The target is a type II toxin-antitoxin system HicB family antitoxin from unclassified Candidatus Omnitrophota.

Target sequence, possibly a single domain: MKPENLVRLTVQFLQEGDTIVAYCPSLDLSAQGASLEDAKKAFQETFELFIEELNKAGKLEDVLEECGWRKAEMPNTKNGSPRWMPPRYIGNLEEEFSIPV

Starting nanobody binder, numbered sequentially like the target: QVQLVESGGGLVQAGGSLTLSCVASGRTQVVNGMGWFRQAPGKEREFVAAIRRFRGITNYADSVKGRFTISRDDAKNTVYLQMNSLKPEETAVYYCAAGLMPIKRQRASDADYWGQGTQVTVSS

Predicted complex (target, then binder):
Amino acid sequence: MKPENLVRLTVQFLQEGDTIVAYCPSLDLSAQGASLEDAKKAFQETFELFIEELNKAGKLEDVLEECGWRKAEMPNTKNGSPRWMPPRYIGNLEEEFSIPV
Amino acid sequence: QVQLVESGGGLVQAGGSLTLSCVASGRTQVVNGMGWFRQAPGKEREFVAAIRRFRGITNYADSVKGRFTISRDDAKNTVYLQMNSLKPEETAVYYCAAGLMPIKRQRASDADYWGQGTQVTVSS
Repeated sequence: MKPENLVRLTVQFLQEGDTIVAYCPSLDLSAQGASLEDAKKAFQETFELFIEELNKAGKLEDVLEECGWRKAEMPNTKNGSPRWMPPRYIGNLEEEFSIPV
Repeated sequence: QVQLVESGGGLVQAGGSLTLSCVASGRTQVVNGMGWFRQAPGKEREFVAAIRRFRGITNYADSVKGRFTISRDDAKNTVYLQMNSLKPEETAVYYCAAGLMPIKRQRASDADYWGQGTQVTVSS
């Protein structure tokens, strides 16, 4: 039976040479591809396999907790089951910073 | 599943150098940390070095810092451990380890997959 625990994750995309890296900070999980589309697809596949392997190992809850996730009971959850909540994304900063040259 | 195969172990004189290799196969896209542990006879498996998949950040046990270097070749799914200035007390079976999460806490419990081990013997 497939659980209904949909979560919203932030995935960053970085150009590293000829590859694009997809990185999810809330899971410290990455994937890569030759294009943005390839990297998106690779991340989706990697995420699914990652969750599957964690479940098989009995480590899913421990790993999520280590990554800062919390189990919370949601008042309006149809099933009434506690849901895993990722760390709250607050924002990002874009400013000028100097580095030595 | 992820399979790990080590190579490069052997006998070396104290002060010598040795390079270990570990080739990963299978579902390697789920591996986010790789590293090395070692186990001397009668002792528990101890952390040596690890490398994080994202940005290749490395960490080392204090006892090997400055002498050992972990590196990787992503095209070959291979991680290397360059060991310089080896000491007799570093005689052990060296195990390649891989984790679904980065190996940050320097504990065997951070690893989800293990190789069979390769013997390193450092003579006096």

All structures and binding outcomes here are computed predictions, and none has been measured in an assay.

## Step 1: R53K and A111V

Problem: Binder R53, in CDR2, grazes target S30, and binder A111, in CDR3, grazes target K59. What do R53K and A111V do to predicted binding?

Solution: They strengthen it greatly, and this variant becomes the parent sequence. K53 hydrogen-bonds to the backbone of target S30, V111 still only grazes target K59, and binder P102 loses its packing on target D28. The new bond may explain the gain, but neither substitution is tested alone.

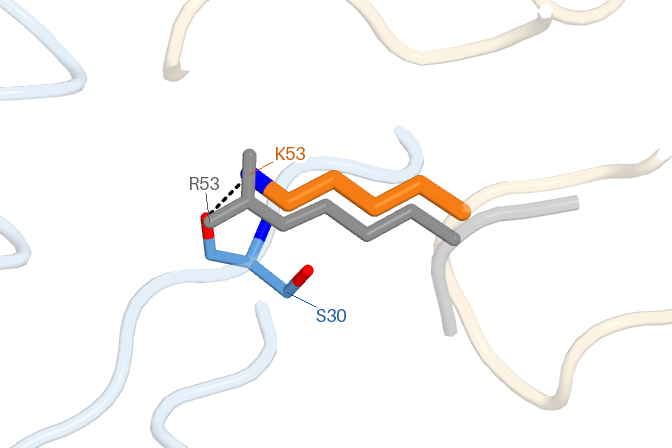
R53K beside target S30, with the old side chain gray, the new one orange and target residues blue. These views use one predicted model apiece and draw its polar contacts as dashes; a bond that most other predictions lack is treated as absent in the text.

## Step 2: L100A

Problem: Binder L100, in CDR3, packs against the target's helical E53 and L54. With L100A, is the binder predicted to hold on any differently?

Solution: Yes, it loses much of its hold, and no reliable bound arrangement emerges. Alanine's lone methyl group probably leaves empty a space that needs hydrophobic bulk.

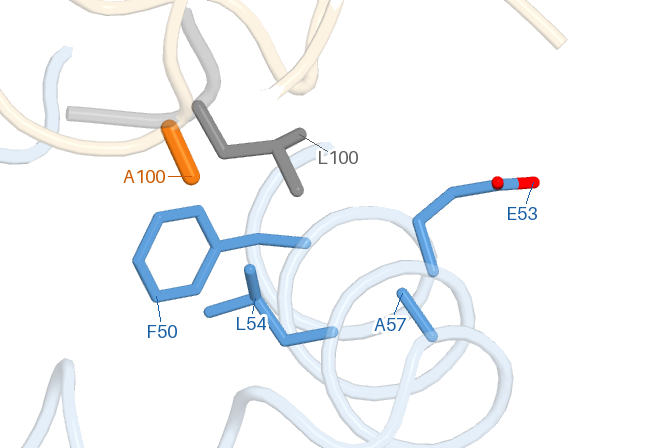
L100A with target F50, E53, L54 and A57.

## Step 3: F54K

Problem: Binder F54, in CDR2, rests on the target's strand residues L14, V21 and Y23. Is F54K predicted to outperform the parent sequence?

Solution: No, it underperforms badly, and the binder cannot be placed with confidence. This largely nonpolar patch likely suits a flat ring far better than a flexible, charged chain.

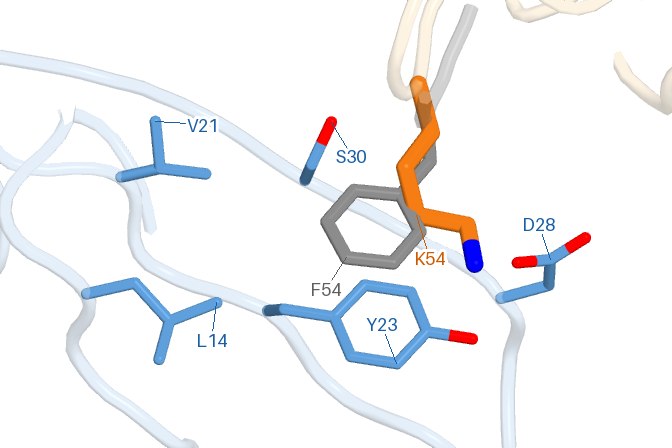
F54K with target L14, V21, Y23, D28 and S30.

## Step 4: R52T

Problem: Binder R52, in CDR2, hydrogen-bonds to target Y23 and forms a salt bridge with target D28. Would you keep R52T or drop it?

Solution: Drop it; predicted binding suffers. T52 makes no lasting contact with the target, presumably because it lacks both arginine's reach and its charge.

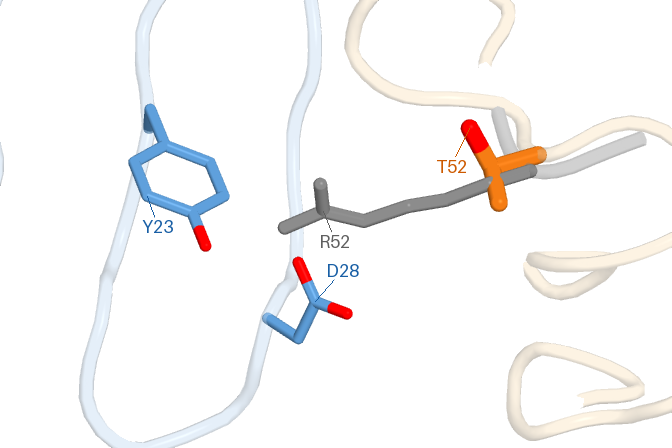
R52T with target Y23 and D28.

## Step 5: V30N

Problem: Binder V30, in CDR1, sits against the target's helical L49, F50 and E53. Is predicted binding weaker or stronger with V30N?

Solution: Much weaker, with no dependable placement of the binder. Asparagine is close to valine in size, so the likely trouble is a polar amide pressed against leucine and phenylalanine.

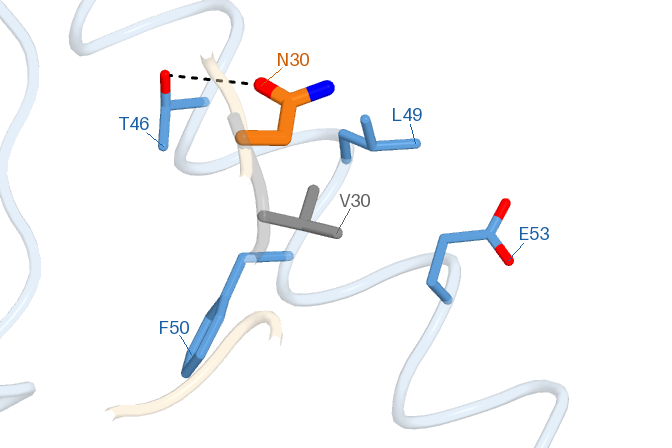
V30N with target T46, L49, F50 and E53.

## Step 6: L100I and V111I

Problem: Binder L100 packs on target E53 and L54, while binder V111 brushes target K59. With L100I and V111I, would the modelled complex be more or less stable?

Solution: Far less stable. Yet I100 packs on target F50, E53 and L54, and I111 still brushes target K59, so the contacts do not explain the loss. Isoleucine's branching near the backbone might strain the loop at 100, but either substitution could be responsible.

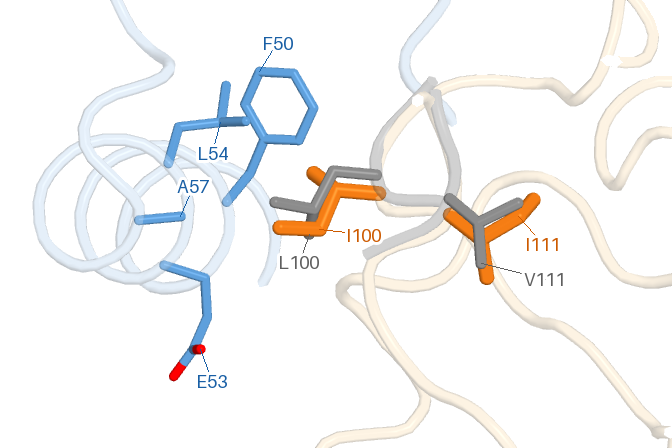
The L100I and V111I variant with target F50, E53, L54 and A57.

## Step 7: L100T and Y113F

Problem: Target E53 both packs against binder L100 and hydrogen-bonds with binder Y113, in CDR3. What do L100T and Y113F do to predicted binding?

Solution: They weaken it sharply, leaving no trustworthy bound structure. Threonine is smaller and more polar than leucine, and phenylalanine lacks tyrosine's hydroxyl. Either change could matter.

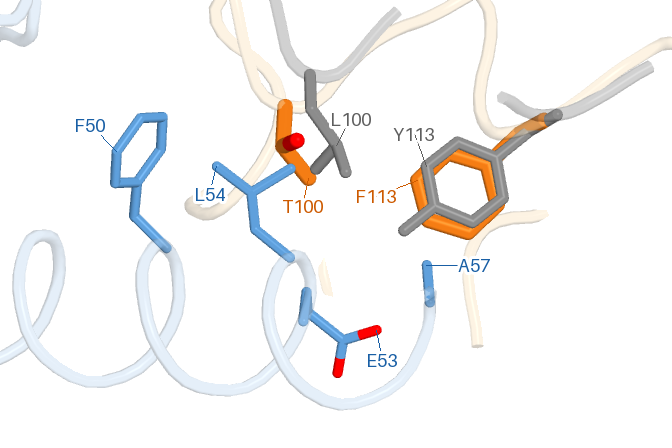
The L100T and Y113F variant with target F50, E53, L54 and A57.

## Step 8: R27S and S109R

Problem: Binder R27, in CDR1, packs on target L49 and E53 and forms salt bridges with target E52 and E53, though near the like-charged target K56. Binder S109, in CDR3, skims target K59. With R27S and S109R, is the binder predicted to hold on any differently?

Solution: Yes, far more weakly. S27 has no steady partner, R109 only skims target K59, and binder V30 stops packing on target E53. The lost salt bridges are a plausible cause, though S109R may contribute.

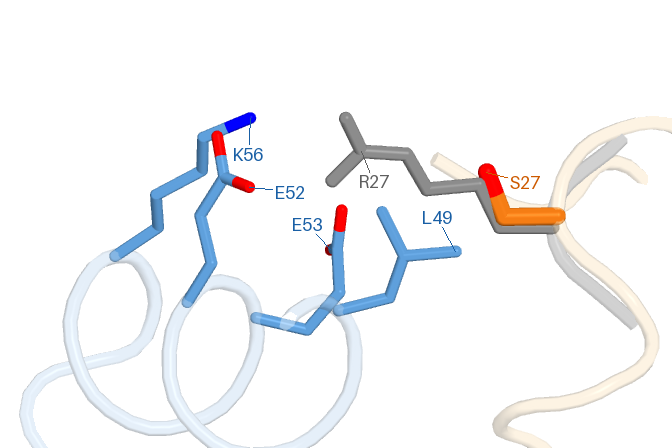
R27S with target L49, E52, E53 and K56.

## Step 9: R55G and I103L

Problem: Binder R55, in CDR2, forms a salt bridge with target E16, while binder I103, in CDR3, has no steady target contact. Is the variant with R55G and I103L predicted to outperform the parent sequence?

Solution: No, it falls far short. Neither new residue engages the target consistently. Glycine gives up the charge pair and may loosen CDR2, although this step alone cannot separate the substitutions.

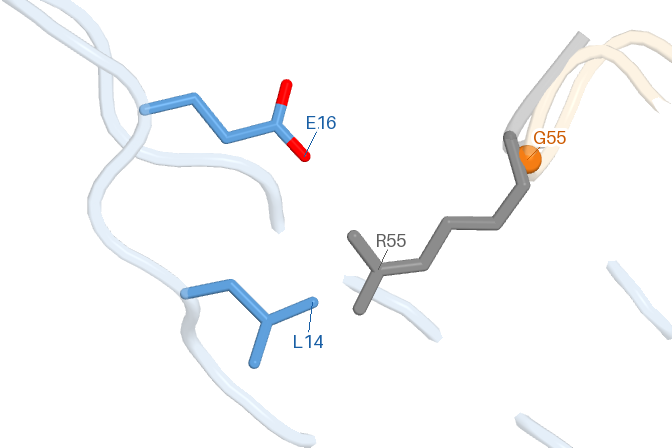
R55G with target L14 and E16.

## Step 10: R52W

Problem: Binder R52 ties CDR2 to target Y23 and D28. Would you keep R52W or drop it?

Solution: Drop it; predicted binding suffers severely, and no convincing complex forms. Tryptophan is bulky and cannot supply the salt bridge. Together with the threonine result, this suggests that the site needs positive charge on a long, slender side chain.

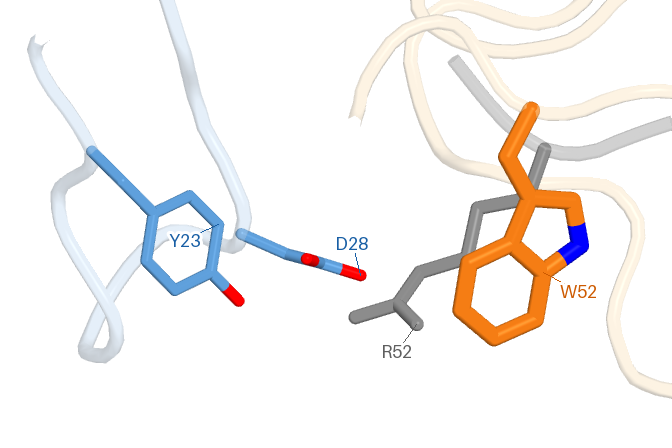
R52W with target Y23 and D28.

## Step 11: L100F

Problem: Binder L100 lies against target E53 and L54. Is predicted binding weaker or stronger with L100F?

Solution: Stronger, and this variant becomes the parent sequence. F100 retains those contacts and also reaches target F50, A57 and K59. Binder M101 gains packing on target E66, while binder Q29 leaves target L49. The broad ring probably fills this helical site more completely than leucine or the other residues tried.

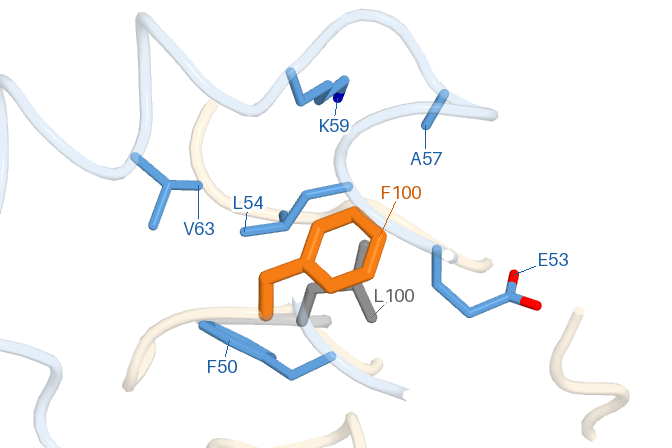
L100F with target F50, E53, L54, A57, K59 and V63.

## Step 12: F54Y and R105H

Problem: Binder F54 covers target L14, V21 and Y23, and binder R105, in CDR3, just touches target E66. With F54Y and R105H, would the modelled complex be more or less stable?

Solution: About equally stable, so the parent sequence stays. Y54 packs only on target Y23, and H105 remains at the fringe of target E66. Retaining an aromatic ring may suffice at 54, unless the two substitutions offset each other.

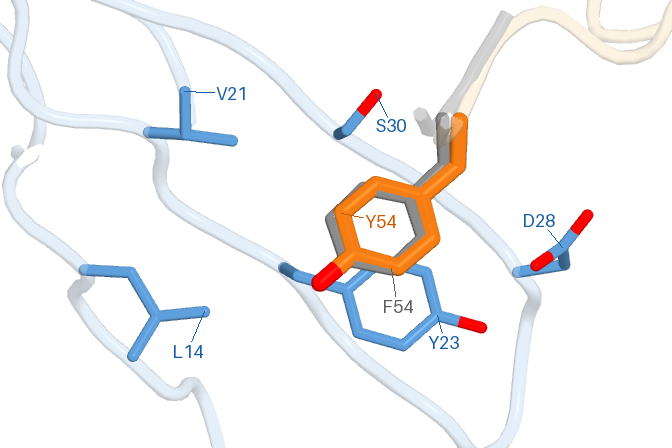
F54Y with target L14, V21, Y23, D28 and S30.

## Step 13: V30Y and Y113R

Problem: Binder V30 packs on target L49, F50 and E53, and binder Y113 now only brushes target E53. What do V30Y and Y113R do to predicted binding?

Solution: They weaken it greatly. Both new residues keep the old contacts, and binder F54 gains packing on target S30. However, target E53 loses its packing with binder R27 and a backbone hydrogen bond with binder Q1. Either larger side chain might disturb the fit around that glutamate.

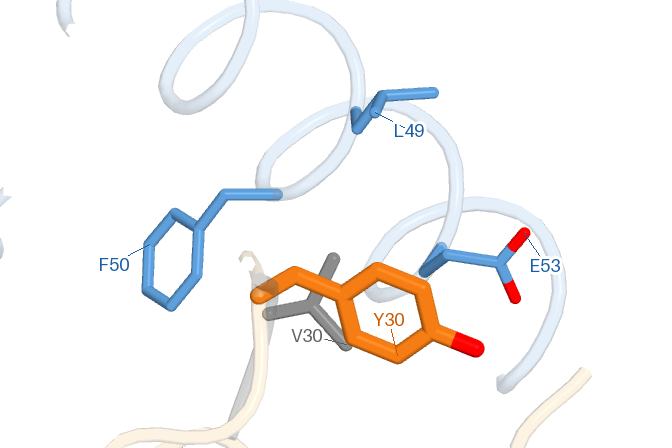
V30Y with target L49, F50 and E53.

## Step 14: G99A

Problem: Binder G99, in CDR3, has no regular contact with the target. With G99A, is the binder predicted to hold on any differently?

Solution: Not really, and the parent sequence is unchanged. A99 finds no partner either, so the loop seems to accept a methyl group without profiting from it.

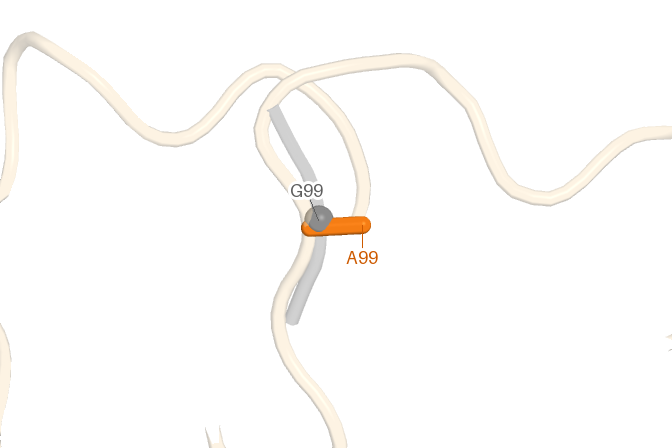
G99A, with no target residue near enough to draw.

## Step 15: P102M and Y113Q

Problem: In the current parent sequence, binder P102, in CDR3, packs on target D28, and binder Y113 grazes target E53. Is the variant with P102M and Y113Q predicted to outperform it?

Solution: No, it underperforms. Neither new residue stays in contact with the target. Proline's rigidity may help shape the loop, but the loss of the tyrosine could also be responsible.

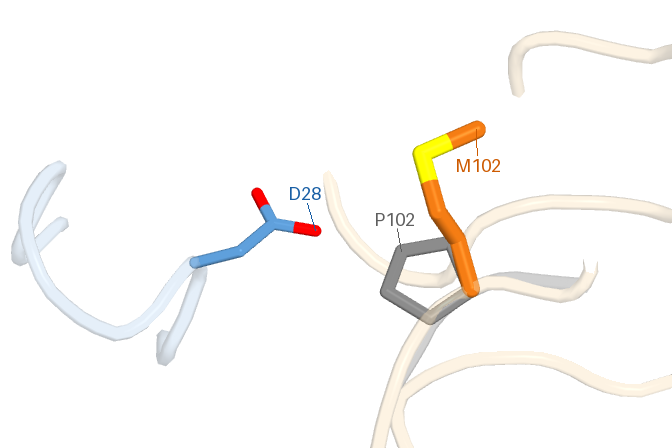
P102M with target D28.

## Step 16: I103L

Problem: Binder I103 makes no persistent target contact. Would you keep I103L on its own or drop it?

Solution: Either way; predicted binding does not shift, and the parent sequence stands. L103 is no more engaged than isoleucine. This points to R55G as the likely cause of the loss in step 9, although that step has a different parent sequence.

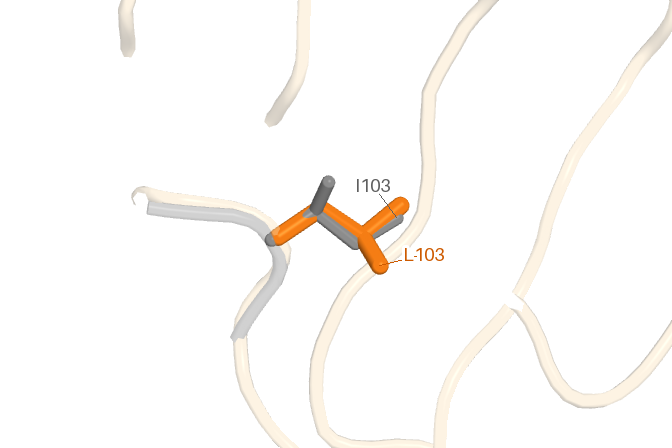
I103L, with no target residue close enough to show.

## Step 17: Q29R and Y113R

Problem: Binder Q29, in CDR1, packs on target T46, and binder Y113 lightly touches target E53. Is predicted binding weaker or stronger with Q29R and Y113R?

Solution: Much weaker. R29 forms a salt bridge with target E45, R113 still skims target E53, and binder M101 gains packing on target F50. But binder F100 loses target A57 and K59, and binder Q1 loses its bond to target E53. That bond also disappears in step 13, which casts suspicion on the shared Y113R without isolating it.

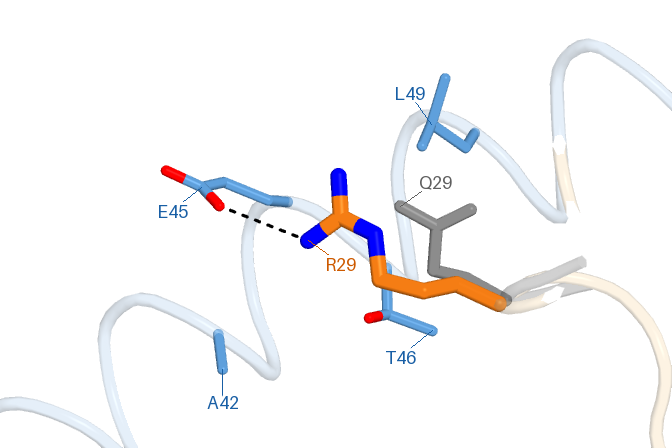
Q29R with target A42, E45, T46 and L49.

## Step 18: R27K and V30Y

Problem: Binder R27 forms salt bridges with target E52 and E53 and packs on target L49 and E53. Binder V30 packs on target L49, F50 and E53. With R27K and V30Y, would the modelled complex be more or less stable?

Solution: Less stable. K27 retains only the packing on target L49, while Y30 keeps valine's partners. Binder Q29 gains target L49, and binder F54 gains target S30. Lysine may bridge the glutamates less well than arginine's broad guanidinium group, or the larger tyrosine may displace it.

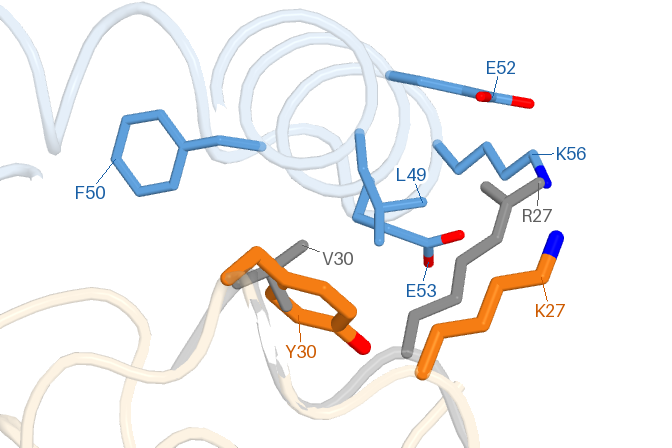
V30Y and R27K with target L49, F50, E52, E53 and K56.

## What this target wants

The best design carries R53K, A111V and L100F. It is predicted to bind far better than the starting nanobody, with moderate confidence in the modelled interface.

Final sequence: QVQLVESGGGLVQAGGSLTLSCVASGRTQVVNGMGWFRQAPGKEREFVAAIRKFRGITNYADSVKGRFTISRDDAKNTVYLQMNSLKPEETAVYYCAAGFMPIKRQRASDVDYWGQGTQVTVSS

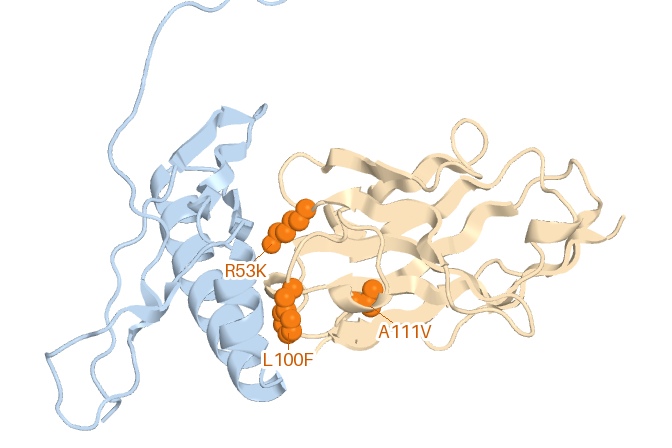
The final complex, with the target pale blue, the binder pale orange and side chains that differ from the start as orange spheres.

On the target's helices, the predictions favor a large hydrophobic residue at binder position 100, with phenylalanine the best tried. They favor compact, nonpolar valine at binder 30, against target L49 and F50, and arginine at binder 27, paired with target E52 and E53. Binder M101 packs on target V63, E66 and C67, and binder D112 pairs with target K59, though neither is varied here.

On the target's strands, the predictions favor arginine at binder 52 for target Y23 and D28, and an aromatic ring at binder 54 over target L14, V21 and Y23. Paired substitutions give more tentative support for the binder's K53, R55, P102, V111 and Y113.

The predictions disfavor small or polar residues on the hydrophobic patches and the loss of the binder's arginine salt bridges. Conservative substitutions at binder 99 and 103, which make no steady contact, offer no predicted gain. A new contact is also not enough in itself, since the modelled fit can worsen around it.